The target is a DUF6429 family protein from a Streptococcus species, or possibly one domain of that protein. Its binding site is formed mainly by helices and loops and carries many acidic side chains. The binder is an antibody Fv, with VH and VL each numbered sequentially. Nothing here was measured: all structures and binding effects are computed predictions.

Target sequence: MVKRSAEQAQLDLTLALMYLNRFRERLPKSWGDVKAPYQSWKDYDFDVINQLDEDALIYQSSHRAKYITLTEDGIARAKAILSELEIEDFDF

Starting design, the initial lead: VH: QVQLQESGGDLVKPGGSLRLSCAASGFTFSNYVMNWVRQAPGKGLEWLSSIYTFSDDTNYADSVKGRFTISRDNAKNSLYLQMNSLRAEDTAVYYCARRGYDAETNRITAYWGQGTLVTVSS VL: QSALTQPPSASGSPGQSVTISCTGTSSDVGSRFFVSWYQQHPGKAPKLMIYEVSKRASGVPDRFSGSKSGNTASLTVSGLQAEDEADYFCSSRAAGGVRVFGGGTKLTVL

Predicted starting complex, target first:
């Protein structure tokens, strides 16, 4: 059993939801094997977003951007949270 | 493994300029916020600047705003600090740093370079 | 002058507990979960010990703990050991997207 404060839960659950709602731009096939990073809508508490950014789990291209971008570490952390909660990812 | 390696520290006269570099390896550099932090000899830590990923979104401490410019070259996995109008109080060890997630411990960690010494003296 | 206020020194004997304070404002330390703590041994780069006020960083033993009340954050080191002798710095995000550090506390293990 994992105990966490409500503040910890805000951070963890927001990151997990960003991951579940992730999307990726389709890049021209002429670019080869280059893949766009995963992004998610920036519709969350600004202090939560800033802390996830501080912890290098996401990053923001600007304060006015409508999206955040998940880092590799953010994806790994989100997957760990989903596994802990016994939540399966979407089928792709 | 994540590695950060600063270079370019030197002895410089007041009013001079220097450009510091931080070479990064072992992670996808373009996806991470990068930071410069300095420490004057025998003194505490001072955050100087952060640069966000592709957008050139940057923040500076008041002590260096207008004199220092942070930049990055994602193709070269390199972070830079252009320092102009140097003063004696800029004498310090300069570190580049980032945070990350350690999946084995399920905890955040921080990665720092070894630092590069800048001495500003007549 | 540092933006966050720490005592310049603290001390304790092996096995004791020591608490180091870090005082800021409602816009930094008092705001949400932005407080972190770093340990620095002489000649070494700093090491992240505590993030998000109270979370231990990777590899940090559970005798290190963090908390805050109002505009003051605290780092408590219990079961003091010789290797805990170091400088300790608090940090926080502040208004305008900047980050600030405390002036540091030299912890001596007697």
């Amino acid at each position: 059993m994992v105990k966490r404060s409500a503040e910890q839960a805000q951070l963890d659950l927001t990151l997990a939801l960003m991951y579940l709602n992730r999307f990726r731009e389709r890049l021209p096939k002429s670019w080869g094997d280059v893949k766009a990073p995963y992004q998610s809508w920036k519709d969350y508490d600004f202090d939560v977003i800033n802390q996830l950014d501080e912890d290098a789990l996401i990053y923001q291209s600007s304060h006015r951007a409508k999206y955040i971008t998940l880092t590799e570490d953010g994806i790994a952390r989100a997957k760990a949270i989903l596994s802990e909660l016994e939540i399966e990812d979407f089928d792709f | 493994q994540v590695q950060l390696q600063e270079s370019g520290g030197d002895l410089v006269k007041p009013g001079g300029s220097l450009r510091l570099s931080c070479a990064a390896s072992g992670f996808t550099f373009s996806n991470y916020v990068m930071n410069w932090v300095r420490q004057a000899p025998g003194k505490g830590l001072e955050w100087l600047s952060s640069i966000y990923t592709f957008s050139d979104d940057t923040n500076y401490a008041d002590s260096v705003k207008g004199r220092f410019t942070i930049s990055r070259d994602n193709a070269k996995n390199s972070l830079y600090l252009q320092m102009n109008s140097l003063r004696a109080e800029d004498t310090a060890v300069y570190y580049c740093a980032r945070r990350g997630y350690d999946a084995e411990t399920n905890r955040i960690t921080a990665y720092w370079g070894q630092g590069t010494l800048v001495t500003v003296s007549s | 002058q540092s933006a966050l206020t720490q005592p310049p020194s603290a001390s304790g004997s092996p096995g004791q507990s020591v608490t180091i304070s870090c005082t800021g404002t409602s816009s930094d330390v008092g705001s949400r979960f932005f407080v972190s703590w770093y340990q620095q041994h002489p000649g070494k780069a700093p090491k992240l010990m505590i993030y998000e006020v109270s979370k231990r960083a990777s590899g940090v033993p559970d005798r290190f703990s963090g908390s805050k009340s109002g505009n003051t954050a605290s780092l408590t080191v219990s079961g003091l050991q010789a290797e805990d002798e170091a400088d300790y710095f608090c940090s926080s995000r502040a208004a305008g997207g900047v980050r600030v550090f405390g002036g540091g506390t030299k912890l001596t293990v007697l």

The first candidate has threonine in place of VH Asp57, which grazes target Ser61 and Ser62, and tyrosine in place of VH Arg99, which lies against target Glu54 and forms a salt bridge with Asp55. It ranks far lower than the starting design. No reliable pose emerges, and losing a positive charge beside these acids is a plausible cause.

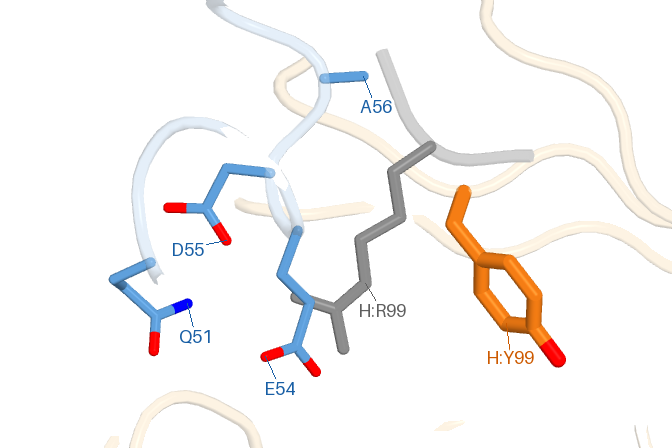
Tyrosine (orange) in place of VH Arg99 (gray), with target Glu54, Asp55 and Ala56 (blue). These views use one predicted model apiece and draw its polar contacts as dashes; only those that persist from model to model count as bonds in the text.

Next come leucine in place of VH Tyr32, which touches target Thr71 and hydrogen-bonds to Asp73, and histidine in place of VH Tyr101. That tyrosine rests on target Asp73, Ala76 and Arg77, and its backbone also bonds to Asp73. The candidate is expected to be a weaker binder. Its placement is uncertain, but disturbing both partners of Asp73 may be the cost.

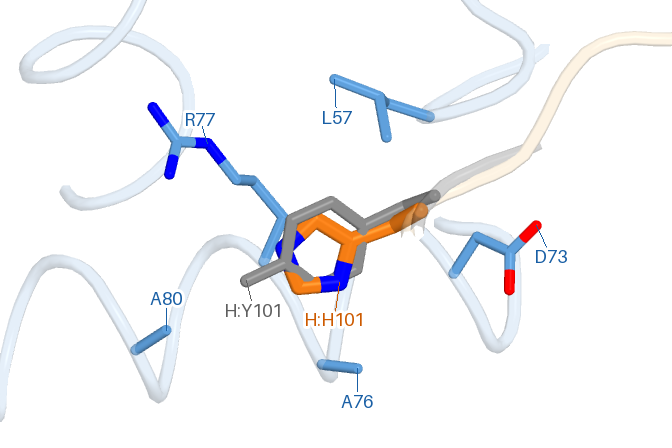
Histidine in place of VH Tyr101, with target Asp73, Ala76 and Arg77.

Another candidate pairs tryptophan in place of VH Tyr101 with leucine in place of VL Arg93, which contacts target Asn50 and salt-bridges to Glu54. By the model, it is much less likely to bind. Without a trustworthy pose, the bulkier ring and the lost charge are both suspects.

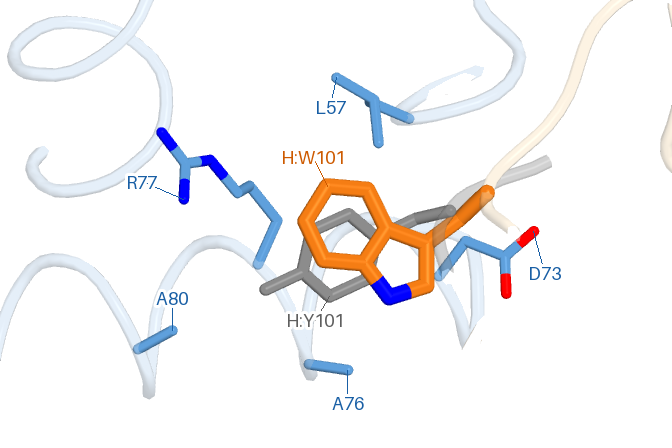
Tryptophan in place of VH Tyr101, with target Asp73, Ala76 and Arg77.

Aspartate in place of VH Tyr101 is then combined with arginine in place of VH Gly100, which skims target Asp55, Ala56 and Asp73. This ranks far lower, with no dependable pose. Arginine may lack room, and aspartate could repel target Asp73.

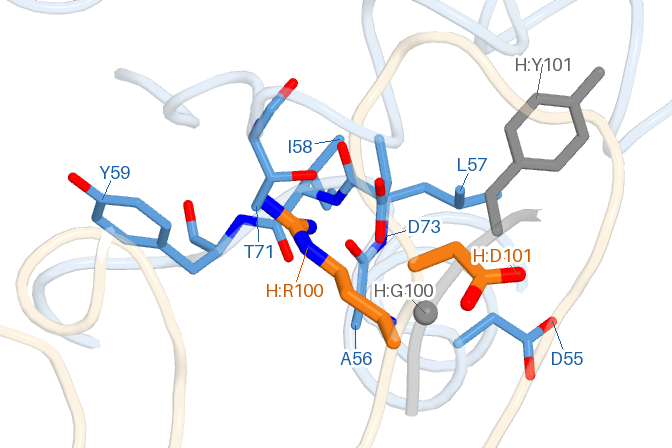
Arginine in place of VH Gly100 and aspartate in place of VH Tyr101, laid onto the lead's pose near target Asp55, Ala56 and Asp73.

The following candidate has asparagine in place of VH Tyr32, beside target Thr71 and Asp73, and threonine in place of VL Phe34, which covers target Asp47 and Gln51. It is expected to be a stronger binder and becomes the current lead. The new residues only brush Asp73 and Gln51, respectively, and VL Arg32 loses its salt bridge to target Asp47. However, VH Thr28 settles against target Glu72, VL Phe33 reaches target Glu7, and VL Arg93 bonds to the backbone of target Asn50. Smaller side chains may let their neighbors seat better.

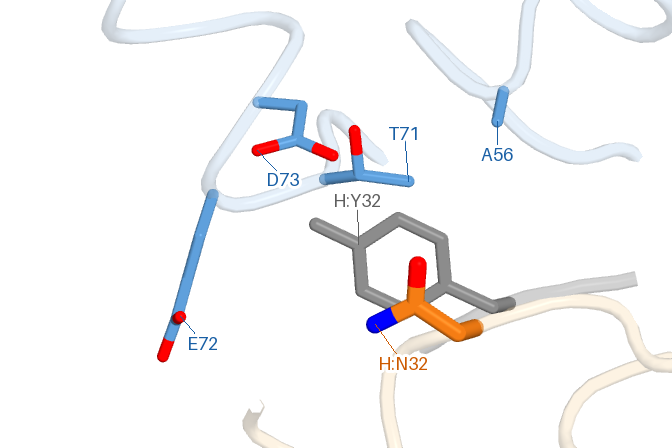
Asparagine in place of VH Tyr32, with target Thr71, Glu72 and Asp73.

VL Phe33 now spans target Glu7, Leu11, Asp47, Val48 and Gln51, while VL Arg93 holds Asn50 and Glu54. With leucine in place of Phe33 and serine in place of Arg93, the candidate ranks lower. Leucine reaches only Glu7 and Leu11, serine offers Glu54 just a hydrogen bond, and VL Arg99 also loses its salt bridge to Glu54. Reduced nonpolar coverage and weaker charge pairing probably both matter.

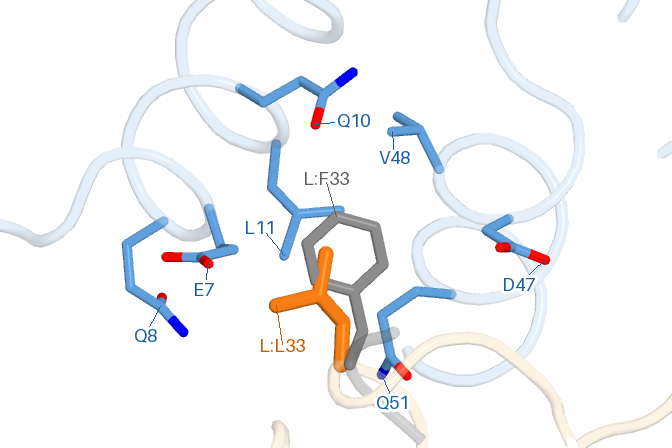
Leucine in place of VL Phe33, with target Glu7, Leu11, Asp47, Val48 and Gln51.

Tyrosine in place of VH Arg99, the partner of target Asp55, returns alongside threonine in place of VH Asn106, which hydrogen-bonds to target Arg77. The model finds this candidate less likely to bind. Tyrosine leans on target Ala56 instead, and threonine hardly reaches Arg77. As in the first candidate, the missing bridge to Asp55 is a likely contributor.

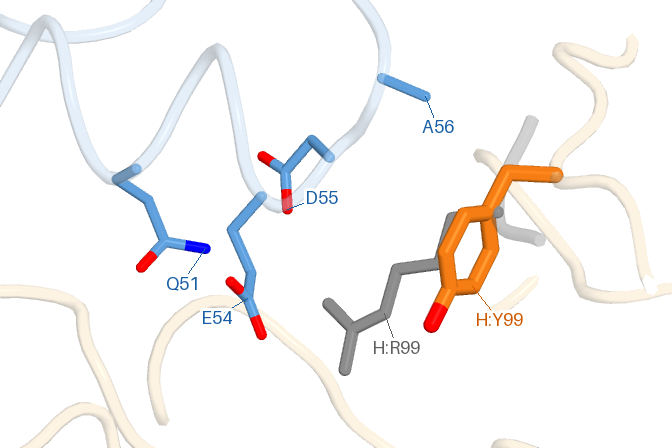
Tyrosine in place of VH Arg99, with target Glu54, Asp55 and Ala56.

VH Arg98 salt-bridges to target Asp73, and VL Arg32 engages target Gln10, Asp45 and Asp47. A candidate with threonine in place of Arg98 and glycine in place of Arg32 is expected to be a much weaker binder. The model cannot place it convincingly, perhaps because both chains give up a charged anchor.

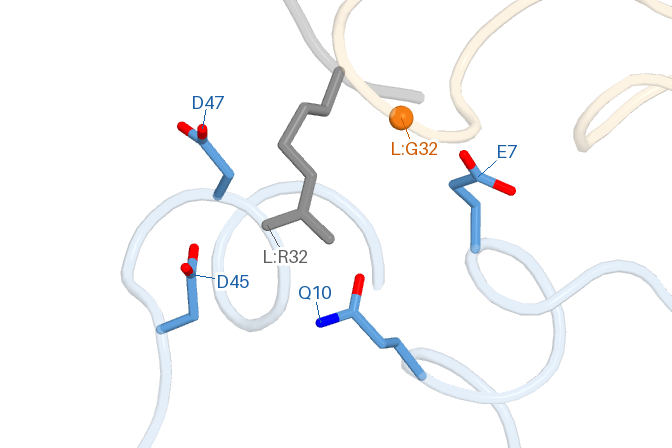
Glycine in place of VL Arg32, with target Gln10, Asp45 and Asp47.

Next are glycine in place of VH Asn32 and glutamate in place of the framework residue VL Tyr51. The old residues lightly touch target Asp73 and Asp55, respectively. The candidate ranks far lower. Glycine makes no lasting contact, VH Arg98 loses its bridge to Asp73, and glutamate sets a negative charge beside Asp55, where repulsion is likely.

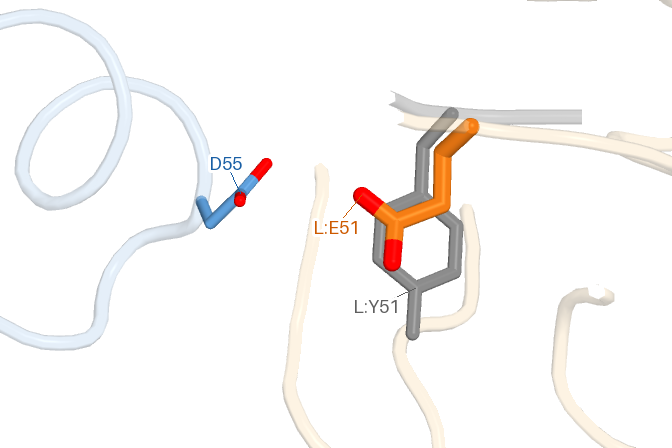
Glutamate in place of VL Tyr51, with target Asp55.

Arginine in place of VL Tyr51, near target Asp55, is then paired with tyrosine in place of VH Val33, which just reaches target Tyr59. This candidate is more likely to bind, by the model, and takes over as the current lead. Arginine salt-bridges to Asp55, although it also approaches the like-charged target Arg77. Tyrosine lies across target Asp53, Ala56 and Tyr59 and hydrogen-bonds to Asp53. VH Asn31 gains contacts with target Leu70 and Thr71. Matching charge and filling space may both help, but their shares cannot be separated.

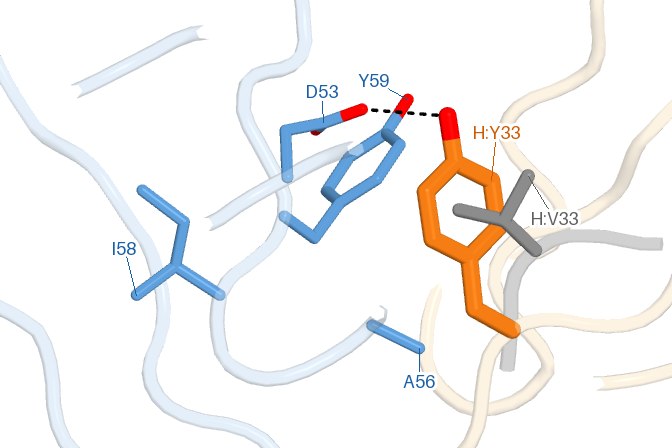
Tyrosine in place of VH Val33, with target Asp53, Ala56 and Tyr59.

Another candidate puts tyrosine back in place of VH Asn32, at the edge of target Asp73, and phenylalanine in place of VH Tyr101, over Asp73, Ala76 and Arg77. It ranks far lower and has no reliable pose. The restored bulk or the missing hydroxyl could be responsible, but the contacts do not say.

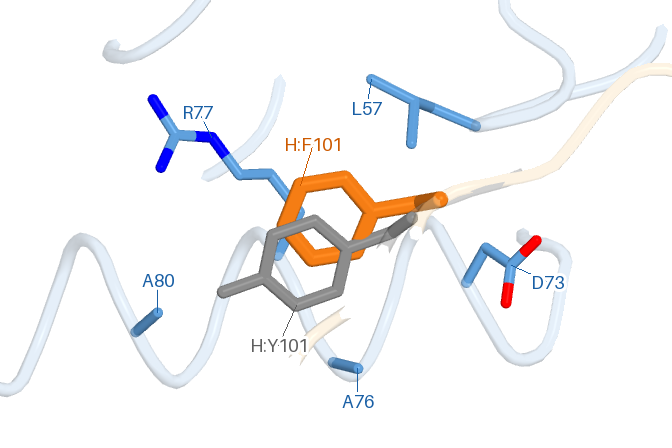
Phenylalanine in place of VH Tyr101, with target Asp73, Ala76 and Arg77.

VH Ser55 has no steady contact, whereas VL Lys55 rests against target Gln8. With asparagine in place of Ser55 and serine in place of Lys55, the candidate is expected to be a stronger binder, and both mutations enter the current lead. Asparagine grazes target Tyr59, and serine hydrogen-bonds to Gln8. A short polar group may suit that neutral amide, though these small changes only partly explain the gain.

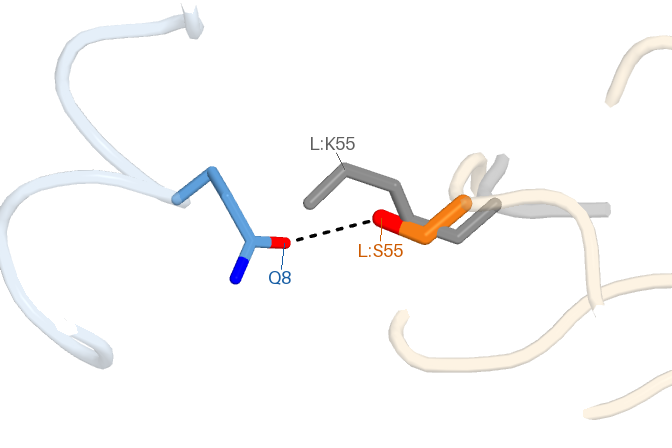
Serine in place of VL Lys55, with target Gln8.

Alanine in place of VH Tyr33, which covers target Asp53, Ala56 and Tyr59, comes with leucine in place of VL Phe33, which sits by target Leu11 and Val48. By the model, binding is much less likely. Alanine makes no stable contact, and leucine loses target Leu11 and Gln51. Both sites appear to need a ring's breadth.

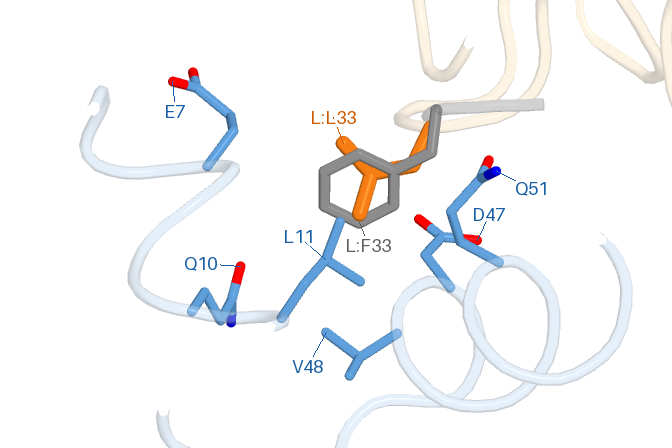
Leucine in place of VL Phe33, with target Glu7, Leu11, Val48 and Gln51.

VH Tyr101 now extends from target Asp73 to Ala80, and VL Thr34 skims target Gln51. Aspartate in place of Tyr101 with histidine in place of Thr34 ranks far lower. No credible pose results, so repulsion from Asp73 and crowding near Gln51 remain conjectures.

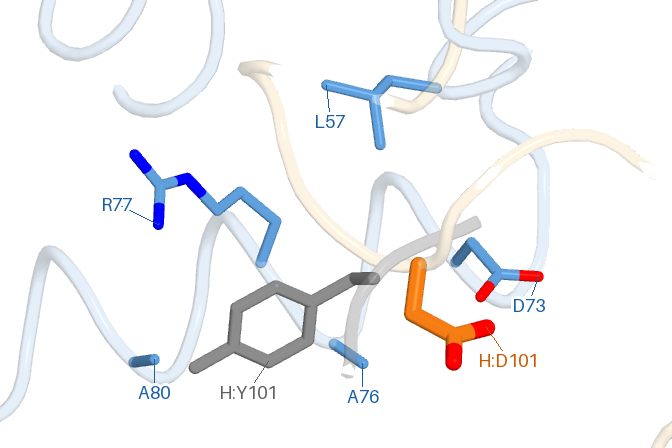
Aspartate in place of VH Tyr101, laid onto the lead's pose near target Asp73, Arg77 and Ala80.

A further candidate has valine in place of VH Tyr101 and lysine in place of VH Asn32, which brushes target Glu72 and Asp73. It ranks about level with the current lead, which is kept. Valine touches only Asp73, but lysine salt-bridges to Glu72, and VH Ser50 gains hydrogen bonds to target Tyr59. These gains may offset the lost packing, so Tyr101 is not indispensable in every setting.

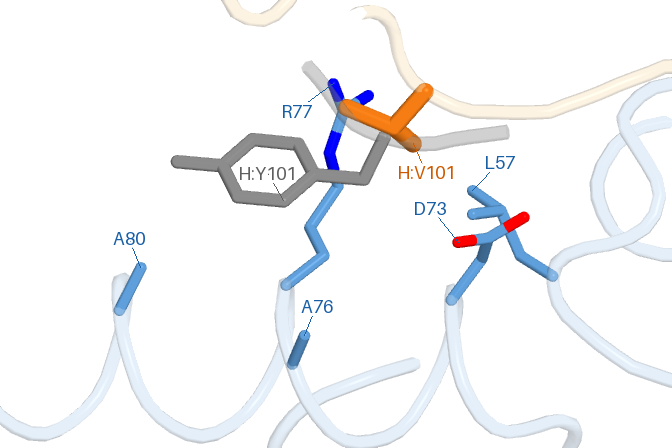
Valine in place of VH Tyr101, with target Asp73, Ala76, Arg77 and Ala80.

The best design overall carries VH Asn32, Tyr33 and Asn55 with VL Thr34, Arg51 and Ser55. It ranks far higher than the starting design, and its predicted interface is confident.

Final design: VH: QVQLQESGGDLVKPGGSLRLSCAASGFTFSNNYMNWVRQAPGKGLEWLSSIYTFNDDTNYADSVKGRFTISRDNAKNSLYLQMNSLRAEDTAVYYCARRGYDAETNRITAYWGQGTLVTVSS VL: QSALTQPPSASGSPGQSVTISCTGTSSDVGSRFTVSWYQQHPGKAPKLMIREVSSRASGVPDRFSGSKSGNTASLTVSGLQAEDEADYFCSSRAAGGVRVFGGGTKLTVL

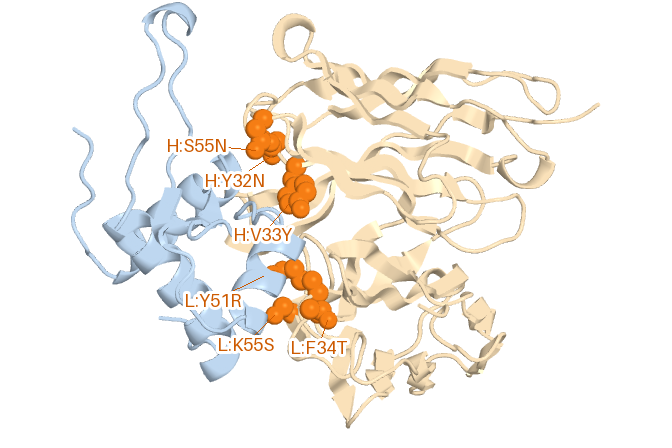
The final complex, with the target in pale blue, the binder in pale orange and mutated side chains as orange spheres.

Because the mutations came in pairs, individual preferences are inferred. The predictions favor positive charge against the target's acids: VH Arg98 at Asp73, VH Arg99 and VL Arg51 at Asp55, VL Arg93 and Arg99 at Glu54, and VL Arg32 at Asp45. They favor aromatic rings at VL Phe33 over target Leu11 and Val48, at VH Tyr33 beside target Asp53 and Tyr59, and usually at VH Tyr101, as tyrosine, along target Asp73 to Ala80. Compact polar residues suit VH position 32 and VL positions 34 and 55. The predictions disfavor removing the arginines, shrinking the ring at position 33 of either chain, and adding acids near target Asp55 or Asp73.